Researcher: The target is a YtkA-like domain-containing protein from a Nitrospirota bacterium, with this sequence: MVRGSELKWLFALVPLFLVLSCAEGGDVMPDCFPDKGSCIKQMGEGRVIFEISPRPVRTMEDLMFTMKLEGMGSDPERILLDLSMPGMEMGENRIILERKNGGFYEGKGIIVRCPSGRRLWRATFWVPGAGETEFLFEVDREK

The starting design is an 83-residue minibinder: QEERRRRRKKAYYLYFLMQIEEVMGGKISGELKELLREAFYRYLEEGDKEAFIEFVVEKFGLEREIVEEKLEEVEEKMRELEQ

The two are predicted to dock like this:
Amino acid sequence: MVRGSELKWLFALVPLFLVLSCAEGGDVMPDCFPDKGSCIKQMGEGRVIFEISPRPVRTMEDLMFTMKLEGMGSDPERILLDLSMPGMEMGENRIILERKNGGFYEGKGIIVRCPSGRRLWRATFWVPGAGETEFLFEVDREK
Amino acid sequence: QEERRRRRKKAYYLYFLMQIEEVMGGKISGELKELLREAFYRYLEEGDKEAFIEFVVEKFGLEREIVEEKLEEVEEKMRELEQ
Repeated sequence: MVRGSELKWLFALVPLFLVLSCAEGGDVMPDCFPDKGSCIKQMGEGRVIFEISPRPVRTMEDLMFTMKLEGMGSDPERILLDLSMPGMEMGENRIILERKNGGFYEGKGIIVRCPSGRRLWRATFWVPGAGETEFLFEVDREK
Repeated sequence: QEERRRRRKKAYYLYFLMQIEEVMGGKISGELKELLREAFYRYLEEGDKEAFIEFVVEKFGLEREIVEEKLEEVEEKMRELEQ
């Protein structure tokens, strides 16, 4: 609607123009900085350690997602990872992390570029036998 | 490898989907999204760019030039990722 080169001021329509195609994330702030190191959260009696490589982490690049489970009573064969932006439907970009050894899981994936320039992403993990956890982080665009 | 191809195809589709959602100013219905996904993957496998553009123009009621522009942006990233 408001996508025209010659814009006359129909002020009543401005609010509709602010609706972005990428999901709008309310008061969501990052709690994880993958470019700087591992991201760690407690889960039950243990903890999970999330990493993305290579660094710096960028969109539209092949990435390796890893999770290490420490002190967990669970040893699943797979962990499910969903990559989403706040407000985006879950399940669109799912990655299977396969068990390697010593509670270490890995899987490859790509963080997709947001056309509107938003950089906040959510990694949601489902760990069979332990539950769900998530990390919020920002990703730079590829140079 | 086959897994890398599947991973990249999914990323290309999601990028195109977000491009279309941005142009339309909102989320696409689940049924229409499924049709788009099937058409996009067929385009990637068969290479019929014209047929895919016509499908998107018809199903989404978008101007052809806009669809061409958004598909070119995705194709540019496809070429960059394949290097």

Where do they meet?

Modeller: Binder helix 1 lies across target I110, V112 and P115, with polar contacts to target D62 and N93. Helix 2 reaches target E89 and E92, and helix 4 approaches target R113 and E142. These structures and all the binding changes are computed, not measured. Each mutant is compared with the template, the best design so far.

Researcher: What does Q19Y do? Binder Q19 in helix 1 rests against target P115.

Modeller: It is predicted to weaken binding. Tyrosine still touches P115, but binder R7, Y15 and E22 lose contact with target I110, M60 and P115, respectively. The larger ring may disturb how the helix sits.

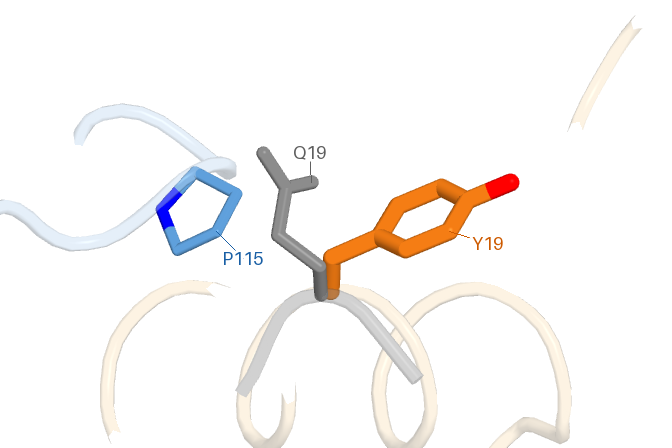
Q19Y beside target P115, with the old side chain gray, the new one orange and target residues blue. These views use one predicted model apiece and draw its polar contacts as dashes; a bond that most other predictions lack is treated as absent in the text.

Researcher: And K70N, in helix 4, where the lysine has no lasting contact with the target?

Modeller: Predicted affinity is about the same, so the template stays. Asparagine finds no partner either, as expected outside the interface.

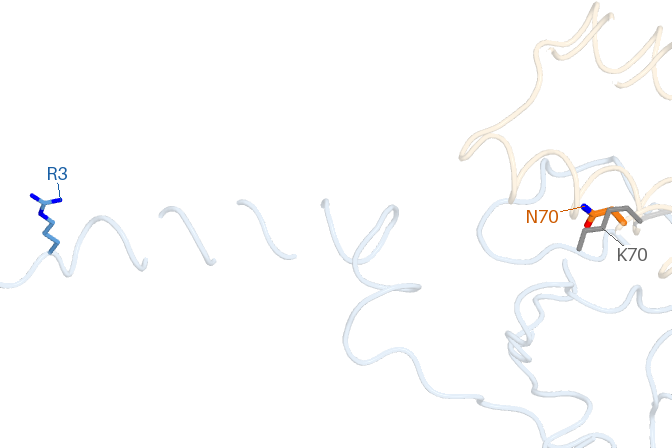
K70N, shown with target R3.

Researcher: Binder K33 in helix 2 forms salt bridges with target E89 and E92. What about K33M?

Modeller: That is a predicted gain, and the mutant becomes the template. Methionine gives up the salt bridges to lie against target E89 and M90, and binder L14, L17 and M18 now meet M90 too. A hydrophobic cluster around M90 appears to be worth more than the charge pairs.

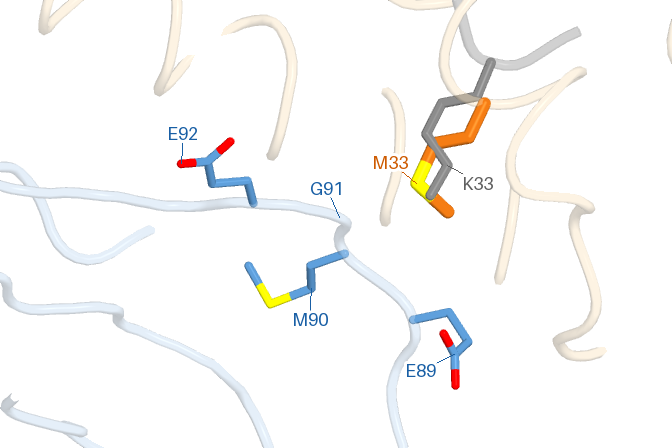
K33M with target E89, M90, G91 and E92.

Researcher: How does A11E fare? That helix 1 alanine sits against target I110.

Modeller: The mutant is much less likely to bind, by the model. It has no reliable placement on the target, so its contacts cannot be read. Probably a longer, charged side chain does not suit the close, nonpolar space beside I110.

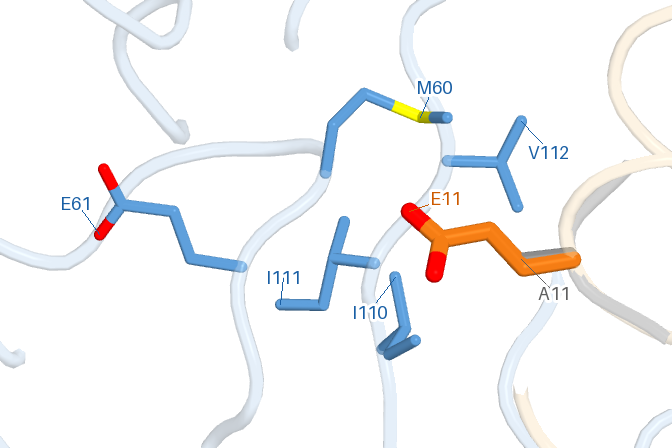
A11E laid onto the earlier design's pose, with target M60, I110 and V112.

Researcher: Take E21R with M33K. Binder E21 in helix 1 grazes target M88 and E89, while binder M33 contacts target E89 and M90.

Modeller: The modelled interaction gets weaker. Arginine settles against target M88, and the restored lysine hydrogen-bonds to the backbone of M90. Losing the methionine's packing is the likely cause, given the K33M result, though the arginine's share is unknown.

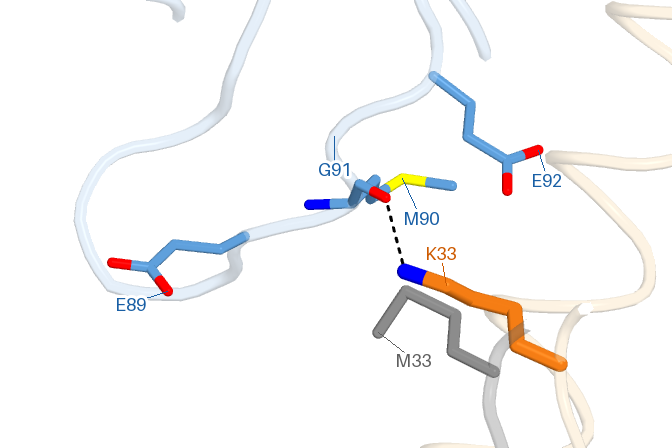
M33K with target E89, M90, G91 and E92.

Researcher: What happens with Y15M? This helix 1 tyrosine covers target V112, R113 and P115.

Modeller: There is little predicted change, and the template keeps tyrosine. Methionine holds on to V112 and trades R113 and P115 for target M60, apparently an even exchange.

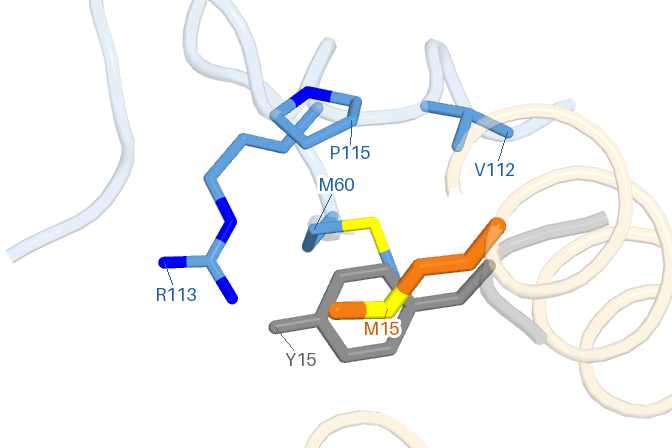
Y15M among target M60, V112, R113 and P115.

Researcher: Suppose the same tyrosine changes through Y15I, together with L17I. Binder L17, also in helix 1, touches target M90.

Modeller: Predicted affinity is lower. Binder I15 meets target M60 and V112, and binder I17 still reaches M90. Elsewhere, binder R37 gains a hydrogen bond to the target E92 backbone, but binder R8 loses its salt bridge to target D62. Isoleucine branches close to the backbone and may fit this helix less well, though neither edit can be singled out.

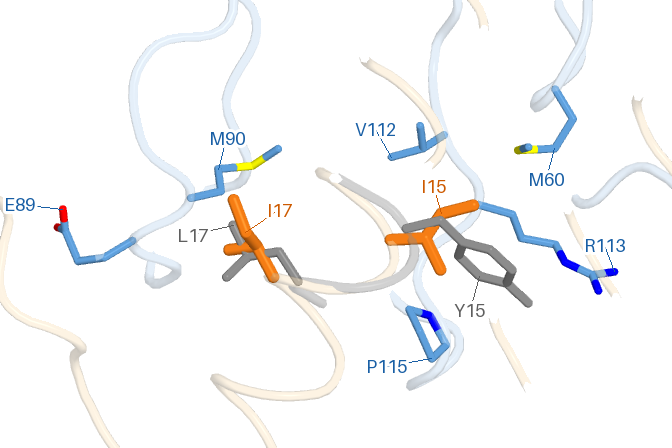
Y15I and L17I with target M60, M90, V112 and P115.

Researcher: And L17V alone, replacing that leucine against target M90?

Modeller: It gives a predicted loss. Valine makes no consistent contact with the target, so it is probably too short to complete the cluster around M90.

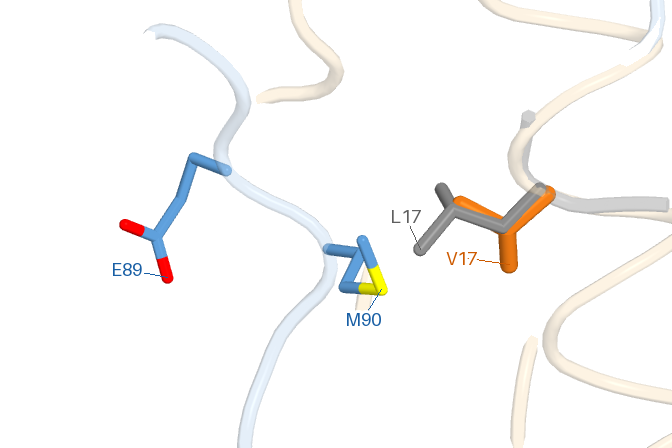
L17V with target E89 and M90.

Researcher: What about A11I with K77R? Binder A11 touches target I110. Binder K77, in helix 4, touches target M60 and pairs with target E142, close to the positive target R113.

Modeller: Together they are predicted to weaken binding. Isoleucine contacts target M60, I110 and V112, while arginine stays by M60 and R113 but loses the E142 salt bridge. The isoleucine's added contacts may reflect crowding, although the arginine could also contribute.

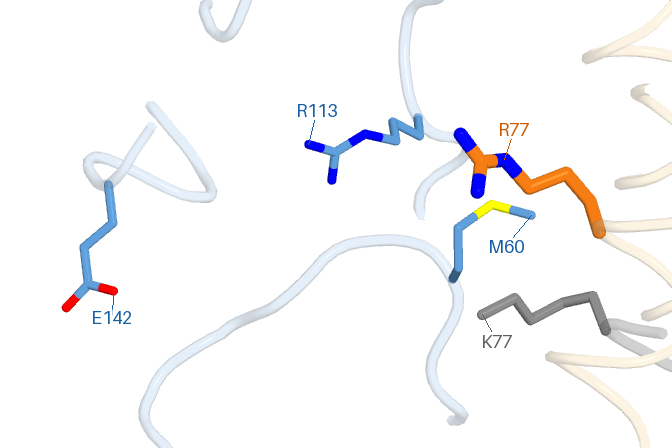
K77R with target M60, R113 and E142.

Researcher: Binder K10 in helix 1 hydrogen-bonds to target N93 and the backbone of target R94. What does K10E do?

Modeller: Binding becomes less likely, by the model. Both hydrogen bonds disappear, and glutamate only brushes target E92. Unlike lysine, its charged group cannot donate hydrogen bonds, and repulsion from E92 may add to the cost.

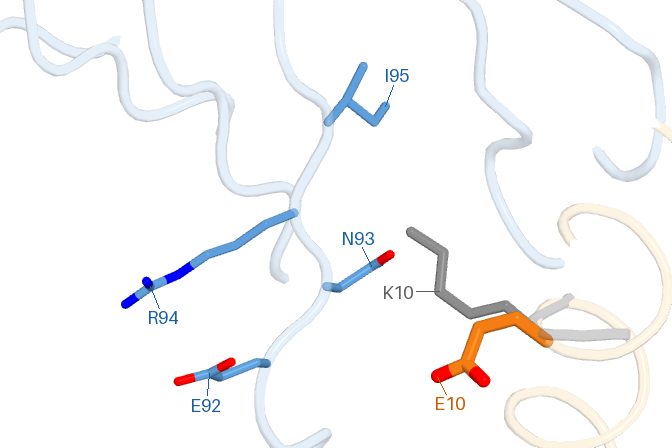
K10E with target E92, N93, R94 and I95.

Researcher: How about L14T with E21K, both in helix 1? Binder L14 lies against target M90, N93 and V112, and binder E21 skims target M88 and E89.

Modeller: The pair brings a predicted loss. Lysine now contacts M88 and E89 and hydrogen-bonds to the E89 backbone. Threonine, however, keeps only V112, and binder K10 loses its bond to N93. I suspect the smaller, more polar threonine, but this mutant does not separate the edits.

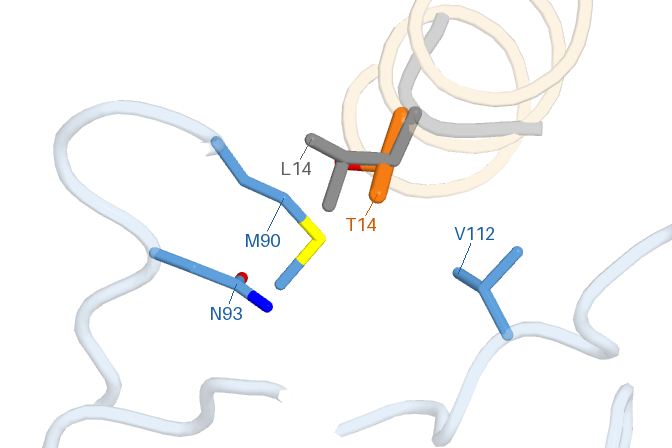
L14T with target M90, N93 and V112.

Researcher: K77E reverses the charge of the binder lysine that pairs with target E142 near target R113. What follows?

Modeller: The modelled interaction is about as strong as before, so lysine stays. Glutamate keeps the contact with target M60 and forms a salt bridge with R113 instead. With both charges on offer here, one pairing seems to replace the other.

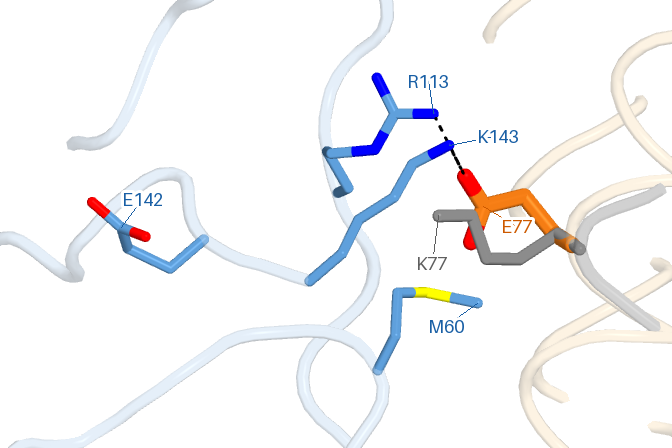
K77E with target M60, R113, E142 and K143.

Researcher: And E21D, shortening the binder glutamate at the fringe of target M88 and E89?

Modeller: Predicted binding is essentially unchanged, and the edit is not kept. Aspartate just grazes M88. The charge is preserved, and there is probably little contact to lose.

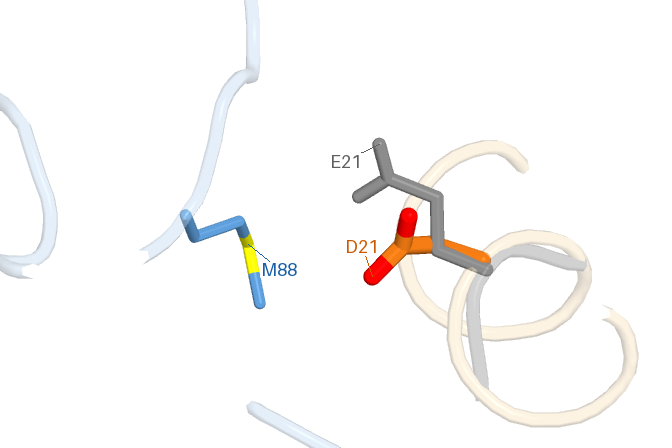
E21D with target M88, the old binder laid onto the new pose.

Researcher: What does A11W do to the binder alanine's contact with target I110?

Modeller: Predicted affinity is far lower, and no dependable bound arrangement emerges. Tryptophan probably cannot fit. Glutamate, tryptophan and, in a paired edit, isoleucine all accompany predicted losses here, which suggests that size is the shared problem.

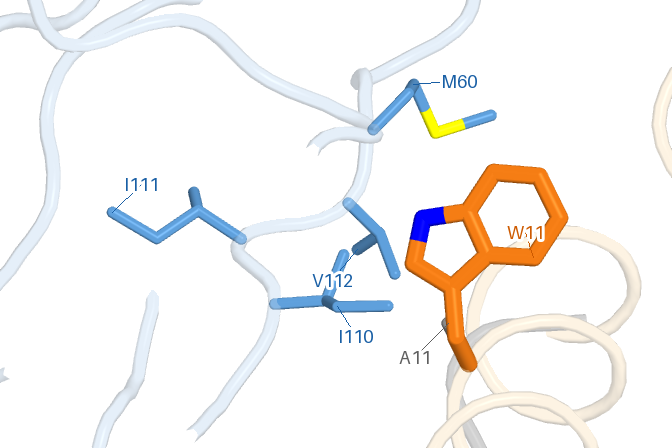
A11W with target M60, I110, I111 and V112.

Researcher: Consider Q19H with L81H. Binder Q19 touches target P115, and binder L81 in helix 4 now rests on target M60.

Modeller: The modelled interaction gets stronger, and both edits join K33M in the template. Binder H19 stays on P115, binder H81 hydrogen-bonds to the M60 backbone, and binder R8 regains contact with target I110. The new bond may anchor helix 4, or the compact histidine ring may suit P115 better than tyrosine does. Either edit could be responsible.

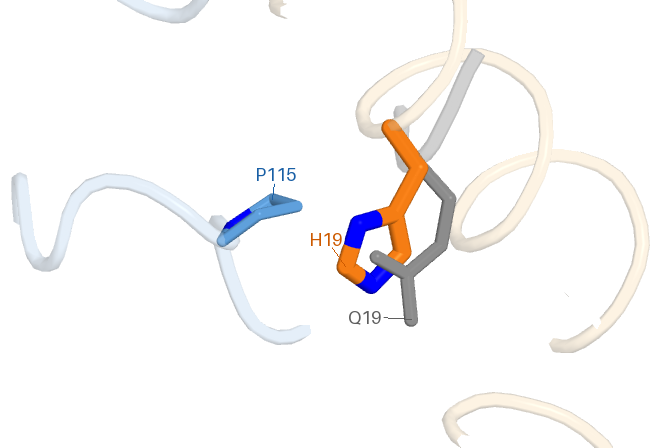
Q19H beside target P115.

Researcher: What about M18K with E22K, in helix 1? Binder M18 nestles among target M85, M88, M90, V112, C114, P115 and W121, and binder E22 touches target P115 and S116.

Modeller: That is a large predicted loss. Binder K18 retains only P115, and binder K22 only S116. Binder L14 also leaves M90, and binder Y15 leaves V112. Burying a charge in a hydrophobic pocket is costly, which makes M18K the likelier cause, although E22K may contribute.

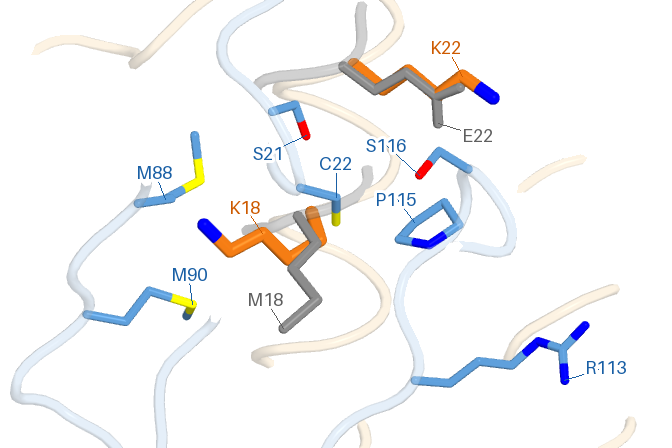
M18K and E22K with target M88, M90, P115 and S116.

Researcher: Binder M33 contacts target E89 and M90, and binder H81 bonds to the target M60 backbone. How does M33Q with H81W fare?

Modeller: It is predicted to weaken binding greatly. Tryptophan keeps the backbone bond and adds packing against target M60, E61 and I110, but glutamine hardly reaches target M90 and G91. Binder R8 loses I110, and binder Y15 loses a hydrogen bond to target R113. A polar residue may loosen the M90 cluster, and the bulky ring may displace its neighbours; their effects cannot be told apart.

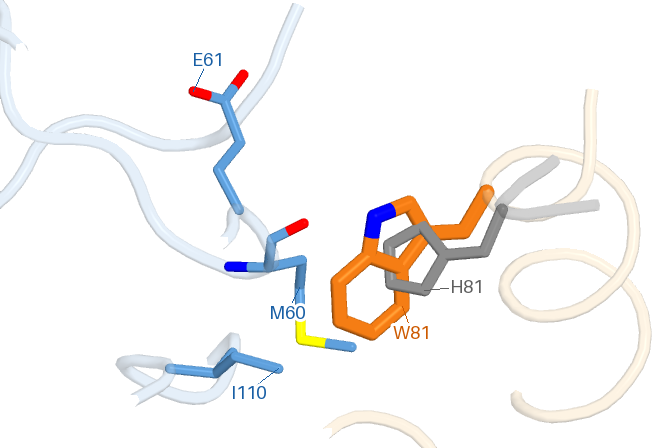
H81W with target M60, E61 and I110.

Researcher: What does L14A do, given that the binder leucine touches target M90, N93 and V112?

Modeller: The modelled interaction gets much weaker. Alanine reaches only V112. Binder K10 loses its hydrogen bonds to target N93 and R94, and binder M18 loses target M85. The leucine's bulk seems both to fill this space and to steady its neighbours, which also fits the mutant carrying L14T.

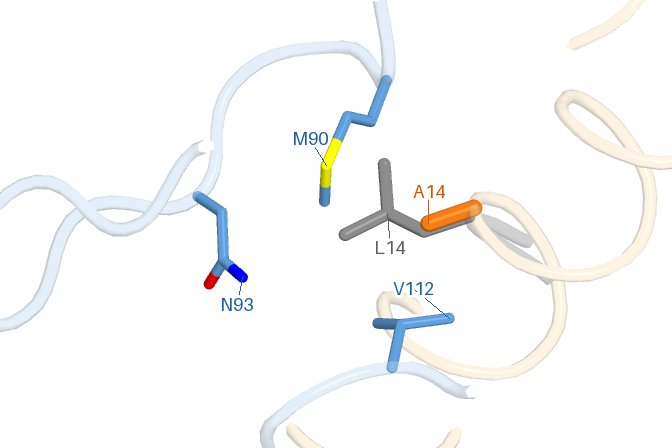
L14A with target M90, N93 and V112.

Researcher: Which design comes out best overall?

Modeller: The one carrying Q19H, K33M and L81H. Its predicted affinity is far higher than the starting design's, and its interface is modelled with confidence. Its sequence is: QEERRRRRKKAYYLYFLMHIEEVMGGKISGELMELLREAFYRYLEEGDKEAFIEFVVEKFGLEREIVEEKLEEVEEKMREHEQ

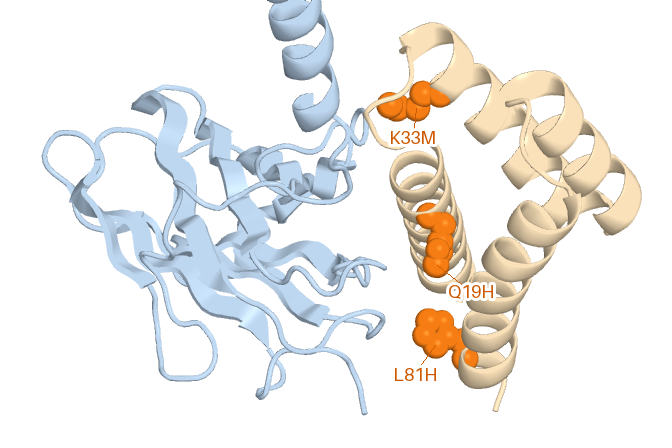
The final complex, with the target pale blue, the binder pale orange and side chains that differ from the start as orange spheres.

Researcher: So what does this target want from a binder?

Modeller: The predictions favor a helix with a closely fitted hydrophobic face. That means a small alanine at binder position 11 against target I110, leucine at 14 spanning target M90 and V112, and methionine at 18 in the pocket lined by target M85, M88 and W121. Binder L17 and M33 complete the cluster around M90, where methionine does better than a salt-bridging lysine.

Around that core, they favor a hydrogen-bond donor such as binder K10 facing target N93 and R94. Binder H19 on target P115 and binder H81 at the target M60 backbone are supported as a pair. There is more freedom at binder position 15, which accepts tyrosine or methionine, at 21, which accepts either acid, and at 77, which accepts lysine or glutamate.

The predictions argue against enlarging binder position 11, shortening 14 or 17, and placing an acid at 10 or tyrosine at 19. Paired edits also suggest keeping charge out of 18 and polar side chains out of 33.